The target is a PqqD family protein from Croceicoccus.

Target sequence: MISKCEGSYVETEVDGEVVLMNVDTGTFFSLEGTALDVWKAIDGAHDEAGIAALLAPQFDESEAQIAQHVGEFIASLAEAGLVQKTAP

Starting binder sequence: SKNLTPKERRERHLRLGKKIVEESPEVFDLLLKLQGVTKEQVKDPKAFIEEALKKRPIIDIPIPLKRKNNQ

Predicted complex (target, then binder):
């Protein structure tokens, strides 16, 4: 399952954009559009395939291709210290 | 964001960064630590925050997915 690393970042949202700051590194990240949709779907109750399935109706790509892009994006969030994989 | 120029995007990111500092007091302490200064060395906290945020680029994390267009 994919979950947010609560306590490892601070967050603010305005006008369809979210800015996150990793509290250890001071690095800022910006999420909008589809990236923000994925961020909002991360709830500790879905893995990458589950998130892709939730989003699939909105895109003209196969569910497998969506899951690949979601997985790459989640890997970037994990490298940034914002998300982690948790046991089901 | 929509059709923002690079300058407008930086100004928006600065505003959002200031909002994070206002909402999360620990962020100010973090900026002090990252800049290698003490709170006593900062005469104008507002100017300090603005300069610290200007030196910290906001990284976009994109996802290459395109929403349906049924037209």
């Amino acid at each position: 399952m994919i979950s947010k690393c609560e306590g490892s970042y601070v967050e603010t949202e305005v006008d369809g954009e979210v800015v996150l700051m990793n509290v250890d590194t001071g690095t800022f990240f910006s999420l909008e559009g589809t990236a923000l949709d994925v961020w909002k779907a991360i709830d500790g109750a879905h893995d990458e395939a589950g998130i892709a399935a939730l989003l699939a109706p909105q895109f003209d790509e196969s569910e497998a291709q969506i899951a690949q892009h979601v997985g790459e994006f989640i890997a970037s969030l994990a490298e940034a210290g914002l998300v982690q994989k948790t046991a089901p | 964001s929509k059709n923002l120029t690079p300058k407008e995007r930086r100004e928006r990111h600065l505003r959002l960064g200031k909002k994070i500092v206002e909402e999360s007091p620990e962020v100010f302490d973090l900026l002090l630590k990252l800049q290698g200064v003490t709170k006593e060395q900062v005469k104008d906290p507002k100017a300090f925050i603005e300069e610290a945020l200007k030196k910290r680029p906001i990284i976009d994390i994109p996802i290459p997915l395109k929403r349906k267009n049924n037209q």

All structures and binding effects described here were computed, and none was measured experimentally.

## Step 1: I58S/R67F

The I58S/R67F variant was predicted to bind less tightly than the starting design, our first reference. In the binder's strand, Ile58 had lain against target Phe28, Phe29 and Ser30, whereas serine only grazed Phe28. In the binder's C-terminal loop, Arg67 had formed a salt bridge to target Asp37, hydrogen-bonded to Gln58 and rested on Phe59; phenylalanine met target His69 instead. Either loss could have mattered, and neither edit was kept.

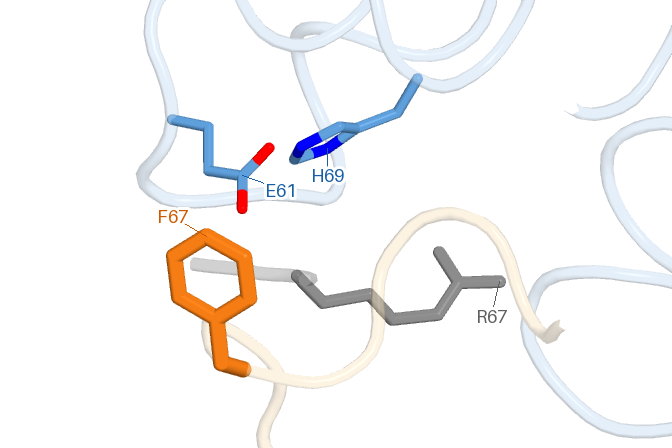
R67F near target Glu61 and His69, with the old binder laid onto the new pose, the old side chain gray, the new one orange and target residues blue. Here and below, any dashes link polar atoms that lie close in one sampled model; some don't hold up in repeat predictions, and the text doesn't count them.

## Step 2: S1Q/V42I

For the binder carrying S1Q/V42I, modelled association was on par with the reference, which stayed in place. Neither loop position had held a steady contact with the target. Afterwards binder Gln1 merely brushed target Glu32, and binder Ile42 remained unengaged.

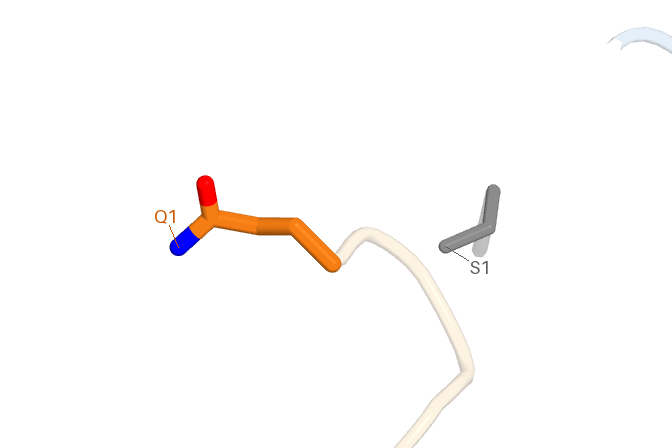
S1Q, with the old binder laid onto the new pose and no target residue near enough to draw.

## Step 3: I58F

Our model suggested that I58F enhanced recognition of the target, and this variant became the reference. Phenylalanine kept the strand's contacts with target Phe28, Phe29 and Ser30 and also reached Val19. The larger nonpolar side chain probably covered this hydrophobic face of the target's sheet more completely.

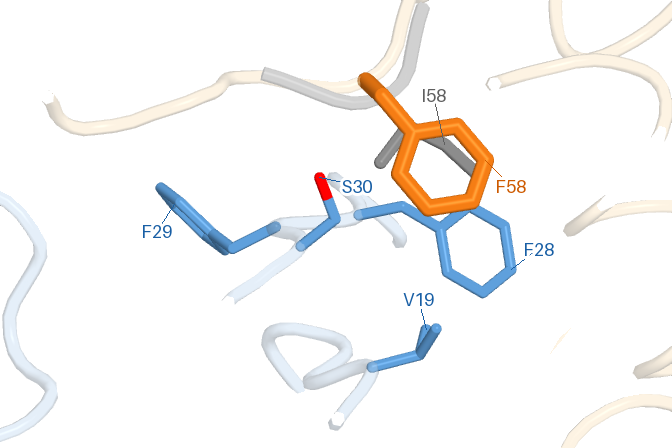
I58F with target Val19, Phe28, Phe29 and Ser30.

## Step 4: K19L

The K19L variant was expected to bind about as well as the reference and was set aside. In the binder's first helix, Lys19 had touched target Val14 and formed a salt bridge with Asp15. Leucine still touched both, so the charge pair seemed to add little, as is common for salt bridges exposed to water.

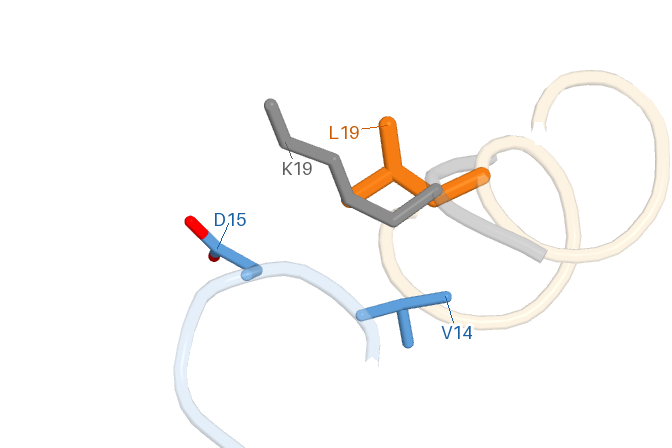
K19L beside target Val14 and Asp15.

## Step 5: F58Y

With F58Y, computed association was disfavored relative to the reference, so the binder kept Phe58. Tyrosine gained a hydrogen bond to target Glu17 and stayed against Val19, Phe28 and Ser30, but lost Phe29. The new bond may not have repaid the cost of stripping water from the hydroxyl and reseating the ring.

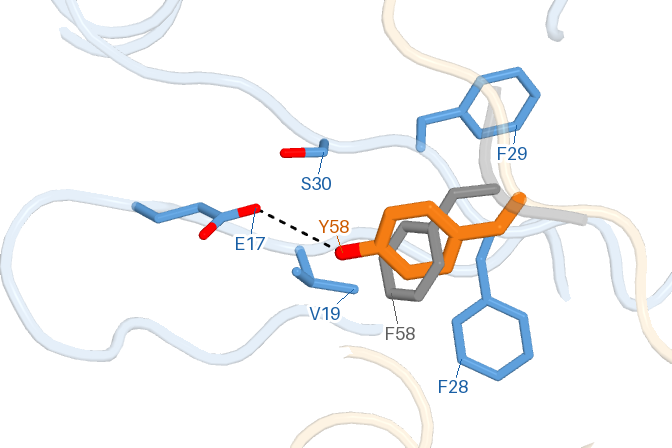
F58Y with target Glu17, Val19, Phe28, Phe29 and Ser30.

## Step 6: E23Q

The model indicated that E23Q left recognition essentially unaffected, and the reference stood. Binder Glu23, in the first helix, had only skimmed target Glu13 and Val14. Glutamine was similarly peripheral, adding a faint contact with target Asp15, so there was apparently little for the charge to influence.

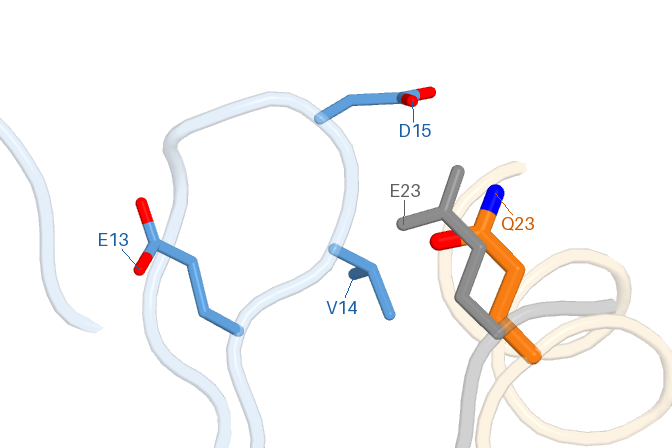
E23Q near target Glu13, Val14 and Asp15.

## Step 7: E23L

The E23L variant was predicted to bind about as tightly as the reference and was not retained. Leucine settled against target Thr12, but binder Ser24 lost its packing there and other contacts shifted along the helix. This looked like a redistribution of contacts with no net gain.

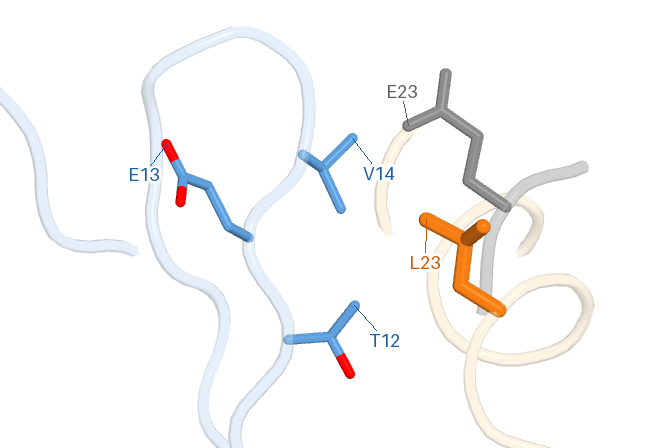
E23L with target Thr12, Glu13 and Val14.

## Step 8: K19E

For the binder carrying K19E, predicted association was comparable to the reference, which was unchanged. Glutamate stayed against target Val14 but gave up the salt bridge and packing with Asp15. Tolerance of a charge reversal strengthened the inference from K19L that this pair was dispensable.

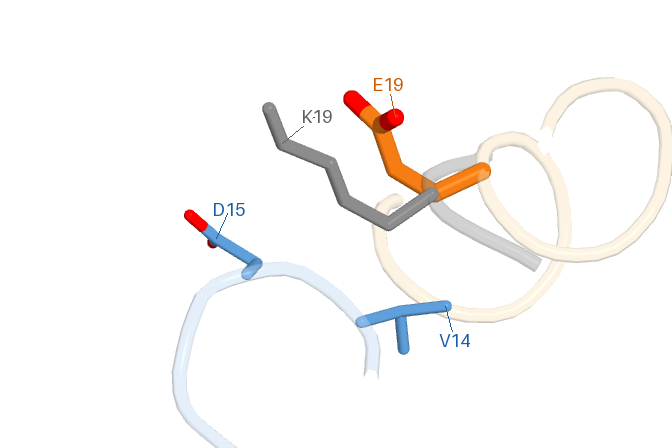
K19E beside target Val14 and Asp15.

## Step 9: R56Y

Our model suggested that R56Y severely hindered recognition, and the edit was dropped. From the loop before the binder's strand, Arg56 had hydrogen-bonded to target Thr27 and the backbone of Thr25. Tyrosine lay against target Thr25 and Gly26 without either bond, while binder Ile20, Val27 and Leu31 all lost contact with target Phe28. A rigid ring probably could not replace the flexible donor at this turn, and appeared to disturb the neighboring packing too.

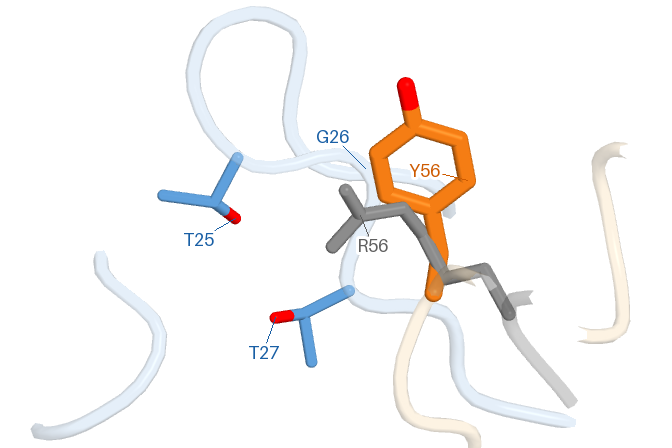
R56Y with target Thr25, Gly26 and Thr27.

## Step 10: F58Y/I61F

The F58Y/I61F variant was expected to bind far less tightly than the reference and was discarded. Of the target residues that Phe58 had covered, tyrosine retained only Phe28. Just past the binder's strand, Ile61 had nestled among target Phe29, Phe73, Ser76 and Leu77; phenylalanine kept these and added Leu31. Since F58Y alone had been less damaging, the extra bulk at position 61 may have unseated the strand despite making more contact locally.

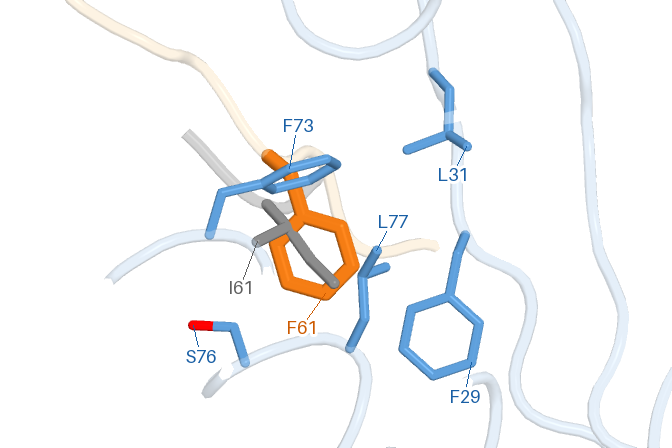
I61F among target Phe29, Leu31, Phe73, Ser76 and Leu77.

## Step 11: F58H

With F58H, modelled association was less favorable than for the reference, and phenylalanine again stayed. Histidine touched target Val19 and Phe28 and hydrogen-bonded to Ser30, but lost Phe29. As with tyrosine, a more polar ring seemed a poorer match for this surface even when it found a bonding partner.

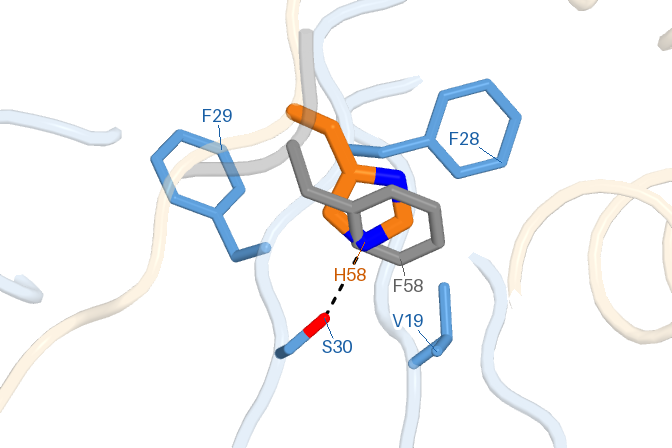
F58H with target Val19, Phe28, Phe29 and Ser30.

## Step 12: K66R/R67L

The model indicated that K66R/R67L made no appreciable difference to recognition, and neither edit was carried forward. Binder loop position 66 bonded to target Asp60 and Glu61 through its backbone with either side chain. Binder Leu67 lost the arginine's polar links to target Asp37 and Gln58 but still leaned on Phe59. Those links therefore looked optional, which suggested that the penalty in step 1 came from I58S or the lost contact with target Phe59.

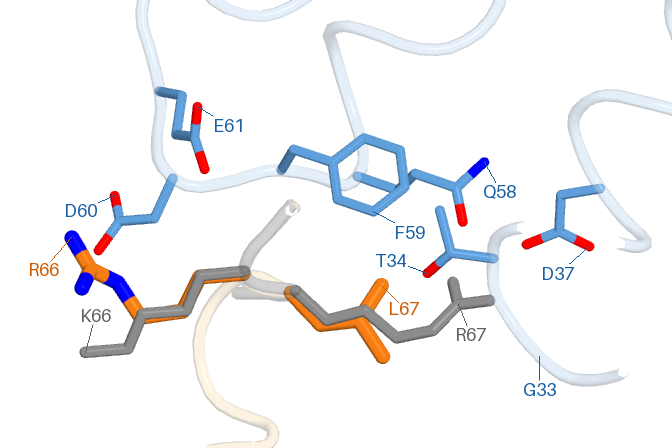
K66R/R67L with target residues including Asp37, Gln58, Phe59, Asp60 and Glu61.

## Step 13: L16R/V27S

The L16R/V27S variant was predicted to bind more weakly than the reference and was not kept. In the binder's first helix, Leu16 had rested on target Glu17. Arginine formed a salt bridge there and a hydrogen bond to target Ser30, but binder Arg12 lost those same interactions. In the second helix, binder Val27 had touched target Val10, Thr12 and Phe28, whereas serine reached only Phe28. Polar bonds seemed simply to change hands while nonpolar coverage shrank, although neither edit was tested alone.

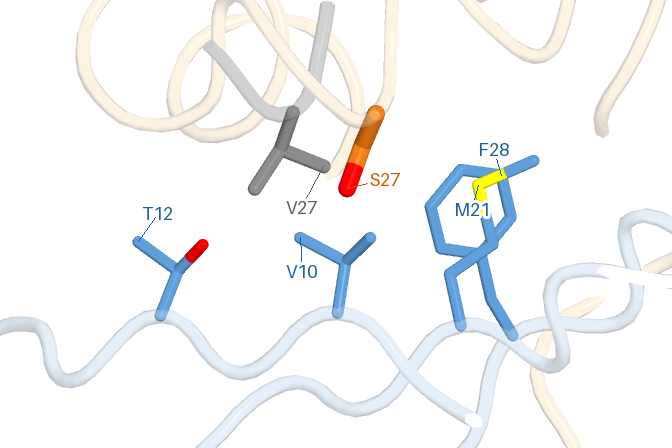
V27S with target Val10, Thr12, Met21 and Phe28.

## Step 14: I59V

For the binder carrying I59V, computed association was level with the reference, which kept Ile59. Valine preserved the strand's backbone hydrogen bond to target Phe28 and its contact with Phe29, while losing the Thr27 contact and the backbone bond to Ser30. Another beta-branched residue, well suited to a strand, apparently sufficed.

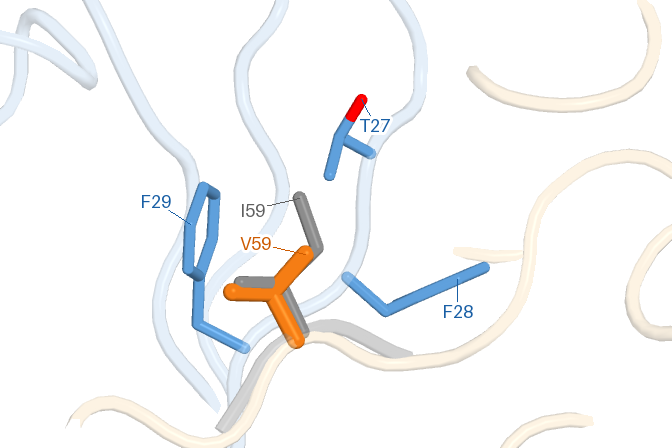
I59V alongside target Thr27, Phe28 and Phe29.

## Step 15: I20A

Our model suggested that I20A improved recognition, and it joined I58F in the reference. Binder Ile20, in the first helix, had touched target Phe28; alanine sat against Thr12 and Val19 instead. Binder Glu23 and Glu26 also gained contacts with target Thr12 and Val10, respectively, although some others were lost. The smaller side chain may have let the helices settle more comfortably on the sheet.

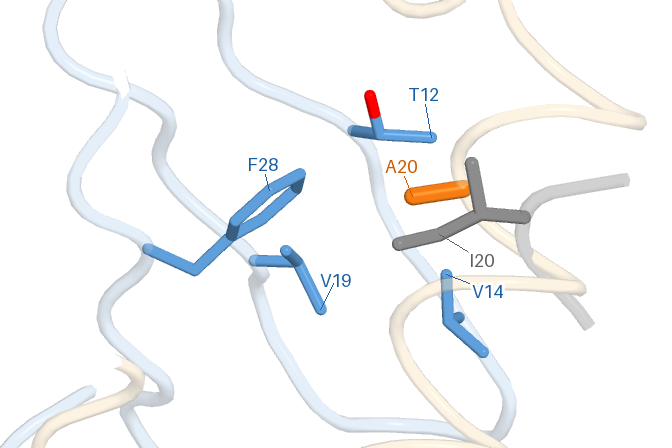
I20A with target Thr12, Val14, Val19 and Phe28.

## Step 16: A20Y/S24H

The A20Y/S24H variant was expected to bind much less tightly than the reference and was rejected. Tyrosine exchanged alanine's contacts for target Val10, Met21 and Phe28, with a hydrogen bond to the Val10 backbone. In the adjoining binder loop, His24 pressed on target Val10, which serine had only grazed. Meanwhile, binder Glu23 and Glu26 lost their recent contacts, and Arg12 lost its salt bridge to target Glu32. Bulk from either edit could have displaced the helices.

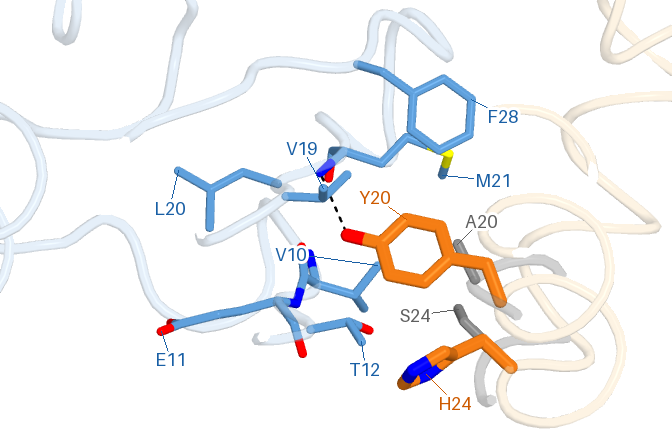
A20Y/S24H near target Val10, Thr12, Val19, Met21 and Phe28, with the old binder laid onto the new pose.

## Step 17: V27F/P62E

With V27F/P62E, predicted association was favored over the reference, and both edits were carried forward. Binder Phe27 kept valine's contacts with target Val10, Met21 and Phe28 and extended across Glu11, Thr12, Val19 and Leu20. In the loop after the binder's strand, Pro62 had lightly touched target Phe73, and glutamate made only glancing contacts with Ala35 and Phe73. The ring's broad coverage was a plausible explanation, but its effect was not separated from that of replacing proline.

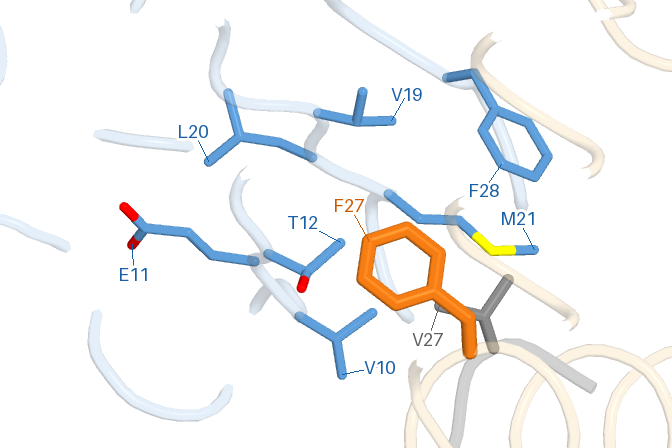
V27F with target Val10, Glu11, Thr12, Val19, Leu20, Met21 and Phe28.

## Step 18: E26K/F27V

The model indicated that E26K/F27V left recognition about the same, so the reference held. Binder position 26, in the second helix, touched target Val10 with either charge. Binder Val27 retreated to target Val10, Met21 and Phe28, while binder Ala20 and Glu23 regained target Thr12. Those contacts or the lysine may have compensated, or P62E may have contributed more than its contacts implied. In this setting the ring did not appear essential.

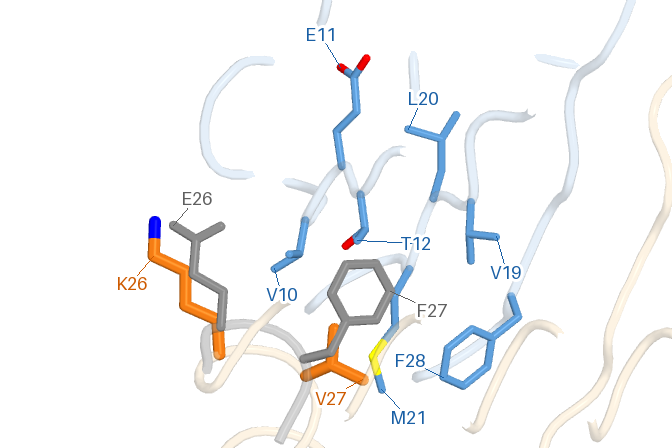
E26K/F27V with target residues including Val10, Thr12, Val19, Met21 and Phe28.

## Step 19: R12F/L31R

The R12F/L31R variant was predicted to bind far more weakly than the reference and was not adopted. Binder Arg12, in the first helix, had formed salt bridges with target Glu17 and Glu32; phenylalanine simply rested on Glu17. In the second helix, binder Arg31 kept leucine's contact with target Met21, reached Phe28 and bonded to the Gly26 backbone, but binder Val21 and Phe27 lost hold of target Phe28. Removing charge from an acidic site and introducing it into a hydrophobic cluster could each have contributed.

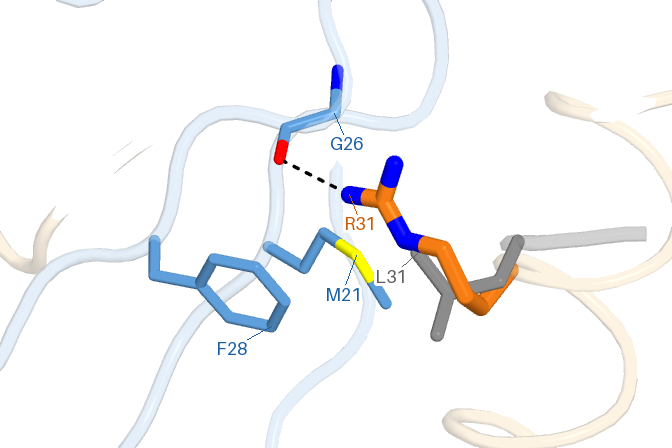
L31R with target Met21, Gly26 and Phe28.

## The resulting design

The best design overall was that of step 17, carrying I20A/V27F/I58F/P62E. It was predicted to bind far better than the start, with a confidently modelled interface.

Final binder sequence: SKNLTPKERRERHLRLGKKAVEESPEFFDLLLKLQGVTKEQVKDPKAFIEEALKKRPFIDIEIPLKRKNNQ

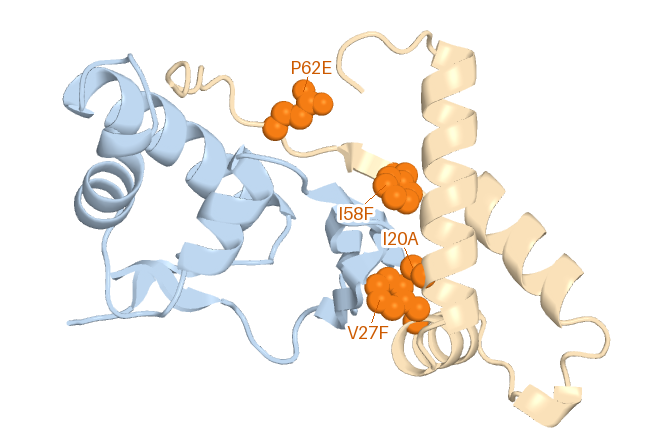
The whole final complex, with the target pale blue, the binder pale orange and side chains that differ from the start as orange spheres.

The predictions favored a binder strand paired with the backbone of target Phe28 and Ser30 and flanked by nonpolar side chains. Binder position 58 did best with phenylalanine, ahead of isoleucine and the more polar tyrosine and histidine, while position 59 accepted isoleucine or valine. Binder Ile61, Ile63 and Leu65 lay against the target's helices, although the last two were never varied.

On the target's sheet, the predictions favored a small residue, alanine, at binder position 20 and a hydrophobic one at 27, where phenylalanine or valine could serve. Binder Glu62 belonged to the best design, but its contacts offered no clear reason for a benefit. The polar groups that seemed worth preserving were binder Arg56, at the turn around target Thr25, and less certainly binder Arg12, between target Glu17 and Glu32. Binder positions 19 and 23 were tolerant, and 67 accepted leucine alongside K66R.

The predictions argued against tyrosine at binder position 56. From paired edits only, they also cautioned against extra bulk at 20, 24 or 61, serine at 27 or 58, and arginine in place of Leu16 or Leu31. Across these variants, well-fitted nonpolar packing was generally favored over new hydrogen bonds made at its expense.